# Fitting a Minibinder to a GIY-YIG Nuclease Family Protein

The surface covered by the binder lay mainly on two helices of its target, a bacterial GIY-YIG nuclease family protein. It combined a hydrophobic patch with a charged rim that extended into an adjoining loop. Every structure and binding outcome described here was computed, not measured.

Target sequence: MEDALRAFEQVAALAGHSLRPGELEVQFLAAPHQPPTALPSGRMAVYCFGFGDEWLKIGKAGPKSGPRFTSHHYNTSAPSTLAKSLIADSRMGSVADFRPERAGDWIRQRTHRVNLLLPSRRDGTLLALLEAFLHARFKPRYEGH

Starting binder, 63 residues: MKKRRYTKAERKRYLASLDRDELGGFIDRLLEAVESGEIDKEQFRAFLSDFVDEVPRRRRRAQ

Predicted complex (target, then binder):
């Protein structure tokens, strides 16, 4: 992650979107974790779910898309959630503590999470660039919206 | 210094032709190209903009 973010800062600078020190905030949530209770006011984010050495899901939330940051991916109520992807993935059958009916609990217990926060006053194209950059570089297991 | 210039059609065709591993390394190669002077900043930004469009397009196809 740190090497990727260093490269992203170079890309952003060349694109005319230079980042000030501390402007990109990194939050690490080790397994086990609880879903964030809110997307902080004045922020937008890219979030990454990891399991072991693999990234499972990378998504983004604009400043008015709080549920995508907090609850969306732990549940099956929306079309393209991490929980749904895990339930549909036959490879999860070899994971000893995974139960499809408890996918949300498994996400909280077994995944780590990195949240990358930007001021929402920045151009939304910067958020889109960060997500696309990390998708291409990390090739997460699930590429849904 | 002689710099390469690409049309929008050429950039889109090039990006669409990359496999997943090549796309994953694309930004690193693009950084090297601008640092070496092979492309200018205008071409860098143009490729970057098209890259930002290409990645979500592939995500929709994977769905």
């Amino acid at each position: 992650m740190e090497d990727a973010l260093r490269a992203f800062e170079q890309v952003a600078a060349l694109a005319g979107h230079s980042l000030r020190p501390g402007e990109l905030e990194v939050q690490f949530l080790a397994a086990p974790h609880q879903p964030p209770t809110a997307l902080p006011s004045g922020r937008m984010a890219v979030y990454c779910f990891g399991f072991g050495d693999e990234w499972l899901k990378i998504g983004k939330a604009g400043p008015k898309s709080g549920p995508r940051f907090t609850s969306h991916h732990y549940n099956t109520s929306a079309p393209s959630t991490l929980a749904k992807s895990l339930i549909a993935d036959s490879r999860m059958g070899s994971v000893a503590d995974f139960r499809p009916e408890r996918a949300g609990d498994w996400i909280r217990q077994r995944t780590h999470r990195v949240n990358l926060l930007l001021p929402s006053r920045r151009d939304g194209t910067l958020l889109a660039l960060l997500e696309a950059f990390l998708h291409a570089r990390f090739k997460p297991r699930y590429e849904g919206h | 210094m002689k710099k390469r210039r690409y049309t929008k059609a050429e950039r889109k065709r090039y990006l669409a032709s990359l496999d997943r591993d090549e796309l994953g390394g694309f930004i690193d190669r693009l950084l090297e190209a601008v640092e070496s002077g092979e492309i200018d900043k205008e071409q860098f930004r143009a490729f970057l903009s098209d890259f930002v469009d290409e990645v979500p397009r592939r995500r929709r196809r994977a769905q």

The binder faced this surface with its second and third helices. Each design below was made from the parent sequence, meaning the best one so far, and compared with it. Residues belong to the binder unless identified as the target's.

## Design 1. Val34→Tyr

Predicted binding improved with Val34→Tyr. The valine, on helix 2, had only grazed target Leu14, whereas tyrosine packed against it, probably because the larger ring could bridge the gap. Although Phe44 lost contact with target Val11, the edit was carried forward.

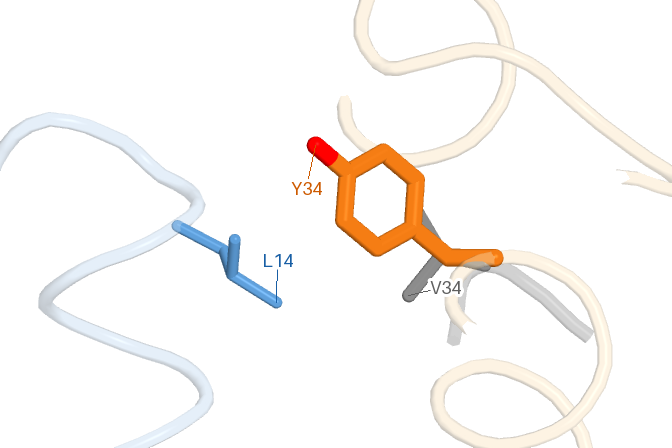
Val34→Tyr is shown beside target Leu14, with the old side chain gray, the new one orange and the target residue blue. Only one of the repeated predictions is pictured each time, with dashes for its possible hydrogen bonds; the discussion ignores those that don't recur across predictions.

## Design 2. Ile27→Phe, Lys41→Glu, Leu48→Ala

Modelling Ile27→Phe, Lys41→Glu and Leu48→Ala suggested better binding. On helix 2, Phe27 retained isoleucine's contacts with target Val11 and Phe133 and also reached target Leu129. On helix 3, Ala48 gave up most of leucine's packing against target Val11 and Leu129, while position 41 still only brushed target Leu14. Phe44 regained target Val11 as Leu31 lost it.

The larger ring may have complemented the smaller alanine, but their contributions could not be separated. All three edits were kept.

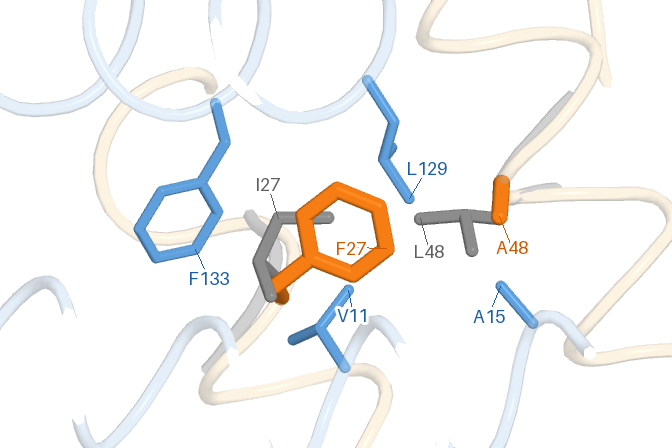
Ile27→Phe and Leu48→Ala are shown with target Val11, Ala15, Leu129 and Phe133.

## Design 3. Glu41→Asp

When introduced into this binder, Glu41→Asp had essentially no effect on predicted binding. The shorter side chain kept its charge and lost only a glancing contact with target Leu14, which apparently mattered little. The parent sequence retained Glu41.

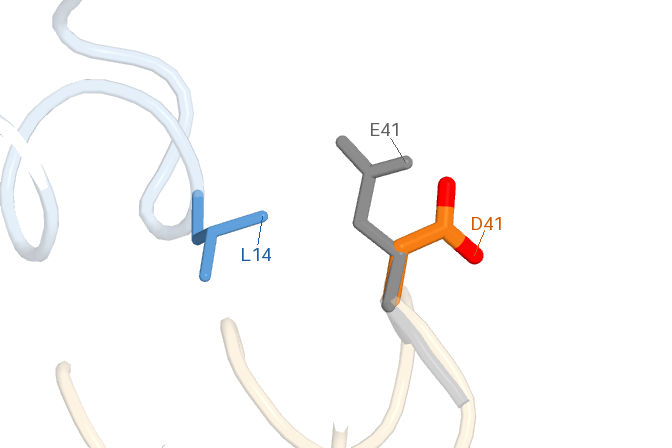
Glu41→Asp is shown near target Leu14.

## Design 4. Gly25→Asn, Ala33→Val, Ala46→Leu

The combination of Gly25→Asn, Ala33→Val and Ala46→Leu was a predicted improvement. None of these helical positions touched the target consistently before or after editing, so the contacts did not explain the gain. All three edits entered the parent sequence.

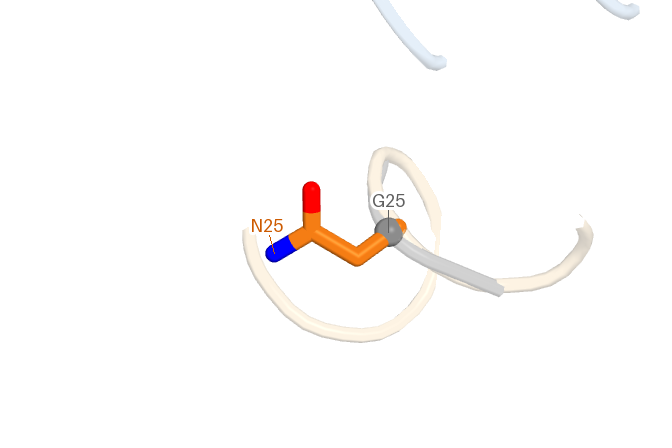
Gly25→Asn is shown with no target residue near enough to draw.

## Design 5. Phe27→Tyr

When Phe27→Tyr was applied, computed binding fell sharply. Phenylalanine had rested against target Val11, Leu129 and Phe133, but the edited binder could not be placed reliably on the target. Tyrosine differs only by a hydroxyl, which suggested that a polar group was costly among these nonpolar neighbours. The edit was discarded.

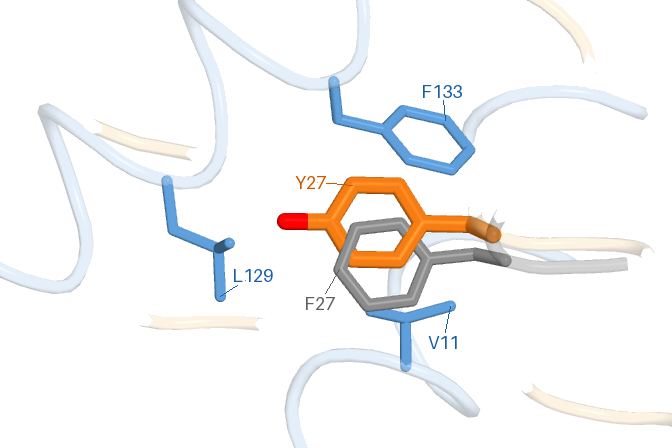
Phe27→Tyr is shown among target Val11, Leu129 and Phe133.

## Design 6. Arg45→Lys, Phe51→Trp

With Arg45→Lys and Phe51→Trp, the design ranked far below the parent sequence in predicted binding. On helix 3, Arg45 had contacted target Ala15, and Phe51 had covered target Ala132, Phe133 and Ala136. No dependable bound arrangement emerged after editing. Tryptophan may have been too bulky to fit against that helix, although lysine could have contributed. Neither edit was kept.

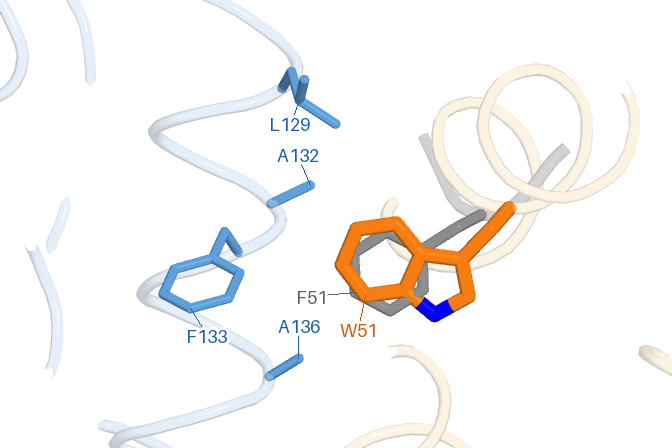
Phe51→Trp is shown with target Leu129, Ala132, Phe133 and Ala136.

## Design 7. Arg20→Gln, Leu23→Arg

Predicted binding deteriorated greatly with Arg20→Gln and Leu23→Arg. Neutral Gln20, on helix 2, lost arginine's salt bridge to target Glu143 and most of its packing against target Lys139. Arg23 scarcely met target Ala136, where leucine had packed. Elsewhere, Phe51 lost target Phe133 and Arg59 lost its hydrogen bond to the backbone of target Glu143, although Leu31 regained target Val11.

Either removing a paired charge or putting a charge at a nonpolar contact could have been responsible. Both edits were dropped.

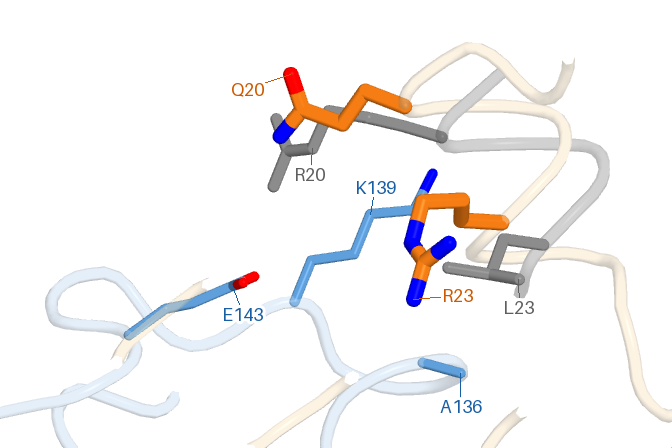
Arg20→Gln and Leu23→Arg are shown with target Ala136, Lys139 and Glu143.

## Design 8. Phe44→Val, Pro56→Ala

Modelling Phe44→Val and Pro56→Ala suggested better binding. The smaller Val44, on helix 3, kept target Leu14 but released target Val11. Meanwhile, Leu31 gained target Ala7 and Val11, and Phe27 reached target Phe8, so removing bulk may have let helix 2 settle closer.

Position 56 made no lasting target contact in either form, but replacing proline could have steadied helix 3. Neither edit was tested alone, and both were carried forward.

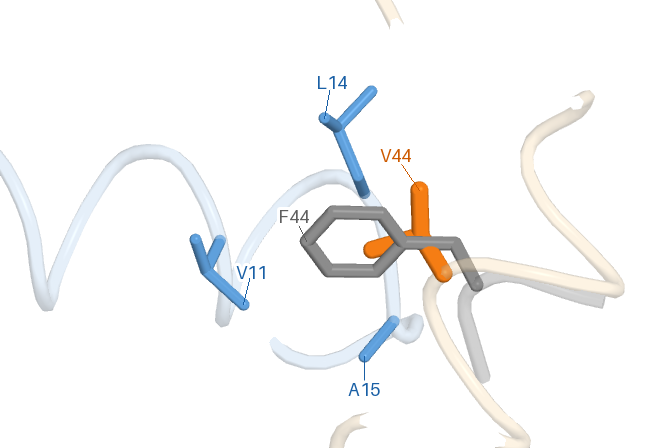
Phe44→Val is shown with target Val11, Leu14 and Ala15.

## Design 9. Phe51→Ser, Arg60→Trp, Ala62→Gly

Introduced together, Phe51→Ser, Arg60→Trp and Ala62→Gly severely impaired predicted binding. Serine preserved none of the ring's packing against target Ala132, Phe133 and Ala136. Further along helix 3, position 60 lost a faint contact with target His145, and position 62 left target Glu143.

The binder shifted, gaining packing at the charged rim while Leu23 and Phe27 lost hydrophobic contacts. Loss of an aromatic anchor was a plausible cause, though not an isolated one. The parent sequence stood.

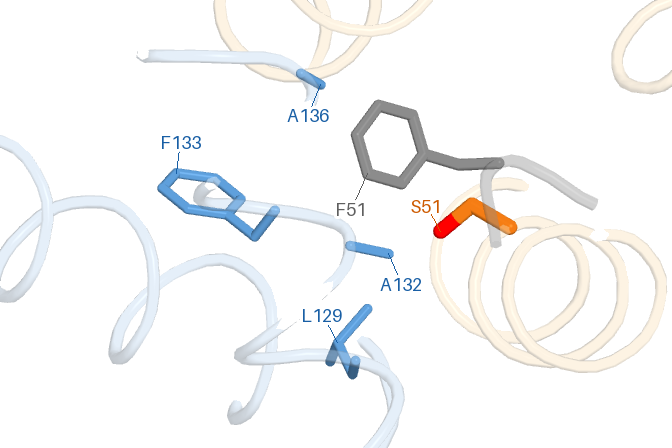
Phe51→Ser is shown with target Leu129, Ala132, Phe133 and Ala136.

## Design 10. Leu23→Tyr, Tyr34→Glu

The pair Leu23→Tyr and Tyr34→Glu was a predicted setback. The positions still packed against target Ala136 and Leu14, respectively, but glutamate was probably a poorer partner for leucine than a ring had been. The salt bridges from Arg20 to target Glu143 and from Asp21 to target Lys139 also disappeared, and Arg20 lay near that lysine's like charge. Which change mattered most was unclear, and neither edit was retained.

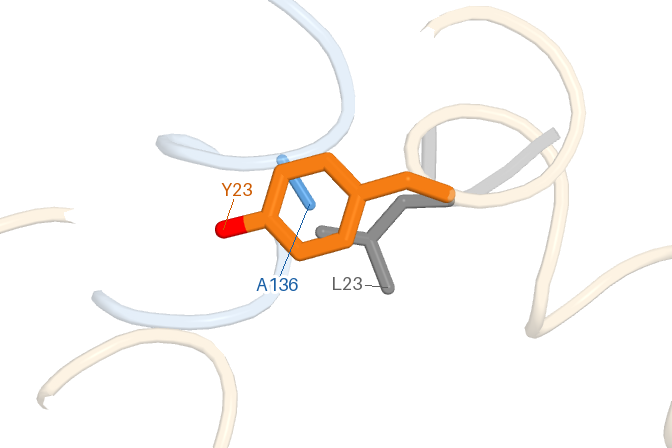
Leu23→Tyr is shown beside target Ala136.

## Design 11. Asp21→Arg, Arg45→Asn, Arg58→Met

When Asp21→Arg, Arg45→Asn and Arg58→Met were applied, computed binding stayed about level. Charge reversal at position 21 removed the salt bridge to target Lys139. Asn45 still lay against target Ala15, and position 58 still only skimmed target Glu143. Leu23 and Ala62 lost their packing, but Arg20 gained hydrogen bonds to the backbone of target His135 and Ala136, perhaps compensating. The parent sequence was unchanged.

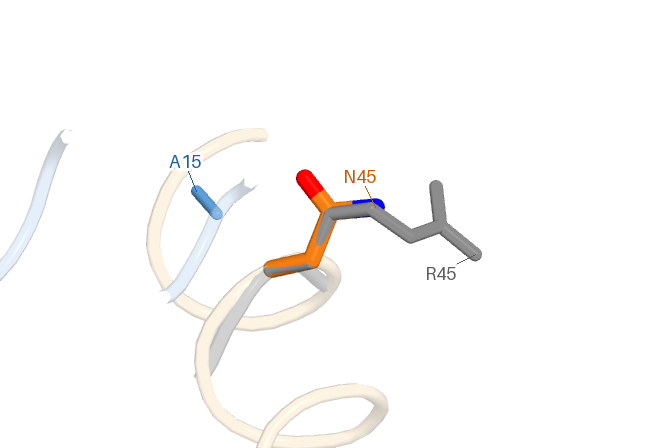
Arg45→Asn is shown beside target Ala15.

## Design 12. Asp28→Gln, Leu31→Val, Val55→Ala

With Asp28→Gln, Leu31→Val and Val55→Ala, predicted binding ranked far below that of the parent sequence. On helix 2, neutral Gln28 lost the salt bridge to target Arg137, and the shorter Val31 kept target Gln10 but lost target Ala7 and Val11. On helix 3, Ala55 still met target Ala132. The missing charge pair and reduced side-chain bulk probably outweighed new packing by Phe27 and Leu30. The edits were discarded.

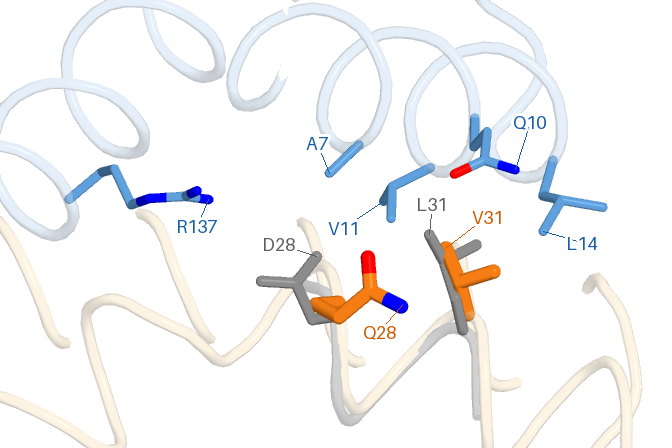
Leu31→Val and Asp28→Gln are shown with target Ala7, Gln10, Val11, Leu14 and Arg137.

## Design 13. Ala48→Asn, Phe51→His

Modelled binding deteriorated steeply with Ala48→Asn and Phe51→His. Histidine kept contact with target Ala132 but not target Phe133 or Ala136. Asn48 packed against target Leu129, which alanine had only grazed, while Leu31 lost target Ala7. Both edits brought polar groups to a hydrophobic surface, probably a poor exchange for their contact with water. Neither was kept.

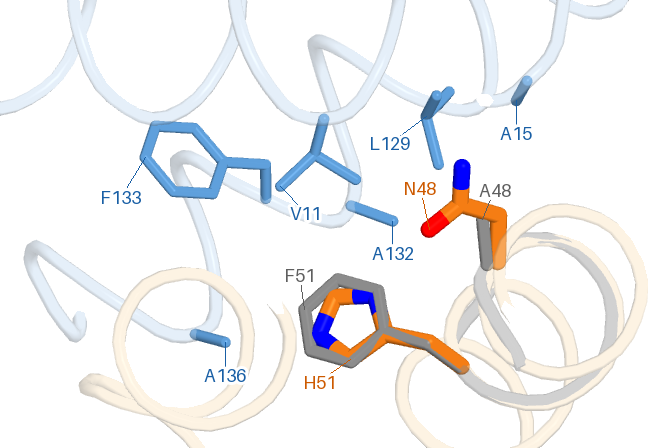
Phe51→His and Ala48→Asn are shown with target Val11, Ala15, Leu129, Ala132, Phe133 and Ala136.

## Design 14. Phe27→Ile, Tyr34→Leu

Modelling Phe27→Ile and Tyr34→Leu suggested poorer binding. Isoleucine held target Val11 and Phe133 but no longer reached target Phe8 or Leu129, while Leu34 maintained contact with target Leu14. This suggested that position 27 benefited from reach as well as hydrophobicity, although losing the ring at 34 may also have mattered. Both aromatic residues stayed in the parent sequence.

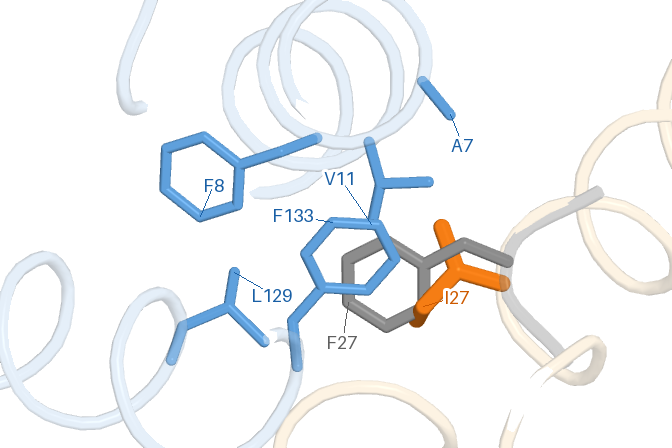
Phe27→Ile is shown with target Ala7, Phe8, Val11, Leu129 and Phe133.

## Design 15. Asp21→Tyr, Leu31→His, Val52→Ala

Introducing Asp21→Tyr, Leu31→His and Val52→Ala left predicted binding about the same. Tyr21 lost the salt bridge to target Lys139, and Arg20 lost its own to target Glu143. His31 kept target Gln10 but not target Ala7 or Val11. On helix 3, Ala52 surrendered most of valine's packing against target Ala128, Leu129 and Ala132, while Ala48 settled against target Leu129. The contacts did not explain why these losses cost so little. The edits were not adopted.

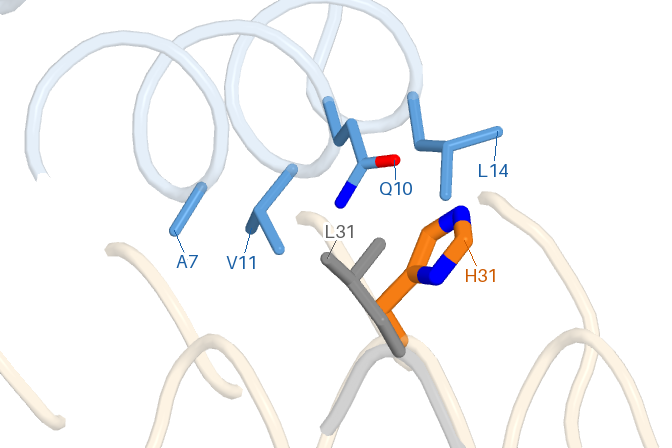
Leu31→His is shown with target Ala7, Gln10, Val11 and Leu14.

## Design 16. Phe27→Tyr, Val44→Ile, Arg58→Leu

Together, Phe27→Tyr, Val44→Ile and Arg58→Leu were a predicted setback. Tyr27 packed against target Phe8, Val11 and Phe133 but lost target Leu129. Ile44 kept target Leu14, Leu58 remained at the fringe of target Glu143, and Arg20 gained hydrogen bonds to the target backbone. Given design 5, the hydroxyl was the likeliest cause, although the penalty was smaller here. The edits were dropped.

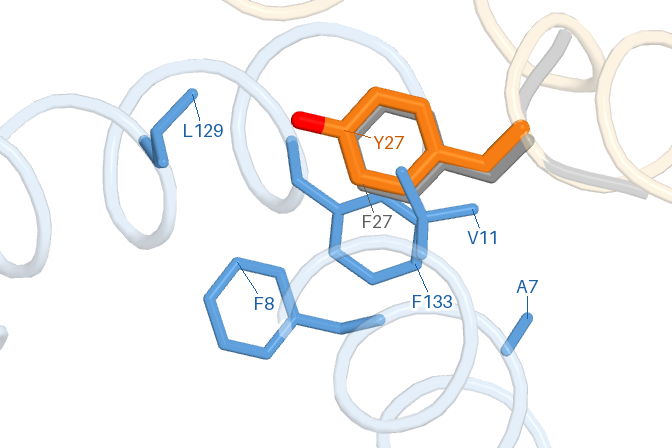
Phe27→Tyr is shown with target Ala7, Phe8, Val11, Leu129 and Phe133.

## The resulting binder

Design 8 was the best overall, with a confidently modelled interface and far better predicted binding than the starting binder. It carried the edits of designs 1, 2, 4 and 8.

Final sequence: MKKRRYTKAERKRYLASLDRDELGNFFDRLLEVYESGEIDEEQVRLFASDFVDEVARRRRRAQ

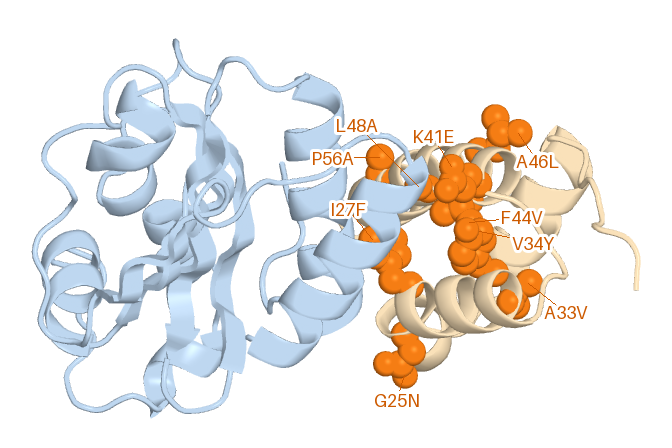
The final complex is shown with the target pale blue, the binder pale orange and side chains that differ from the start as orange spheres.

## What the target wants from a binder

The predictions favored phenylalanine at positions 27 and 51, the first spanning target Phe8, Val11, Leu129 and Phe133, and the second covering target Ala132, Phe133 and Ala136. They also favored tyrosine at 34 against target Leu14. Leucine at 23 and 31 and small nonpolar residues at 44 and 48 suited this core, although that evidence came from combined edits.

At the rim, the favored model paired Arg20 with target Glu143, Asp28 with target Arg137, and the unedited Arg59 with target Glu131. Not every salt bridge appeared necessary, since design 15 lost those of Arg20 and Asp21 without evident cost. Positions 21, 41, 45 and 58 tolerated some variation.

The predictions argued against tyrosine at 27 and disfavored every design that made position 51 bulkier, smaller or more polar. They also disfavored combinations that placed charge at 23 or 34, or that neutralized Asp28 while trimming hydrophobic side chains at the interface.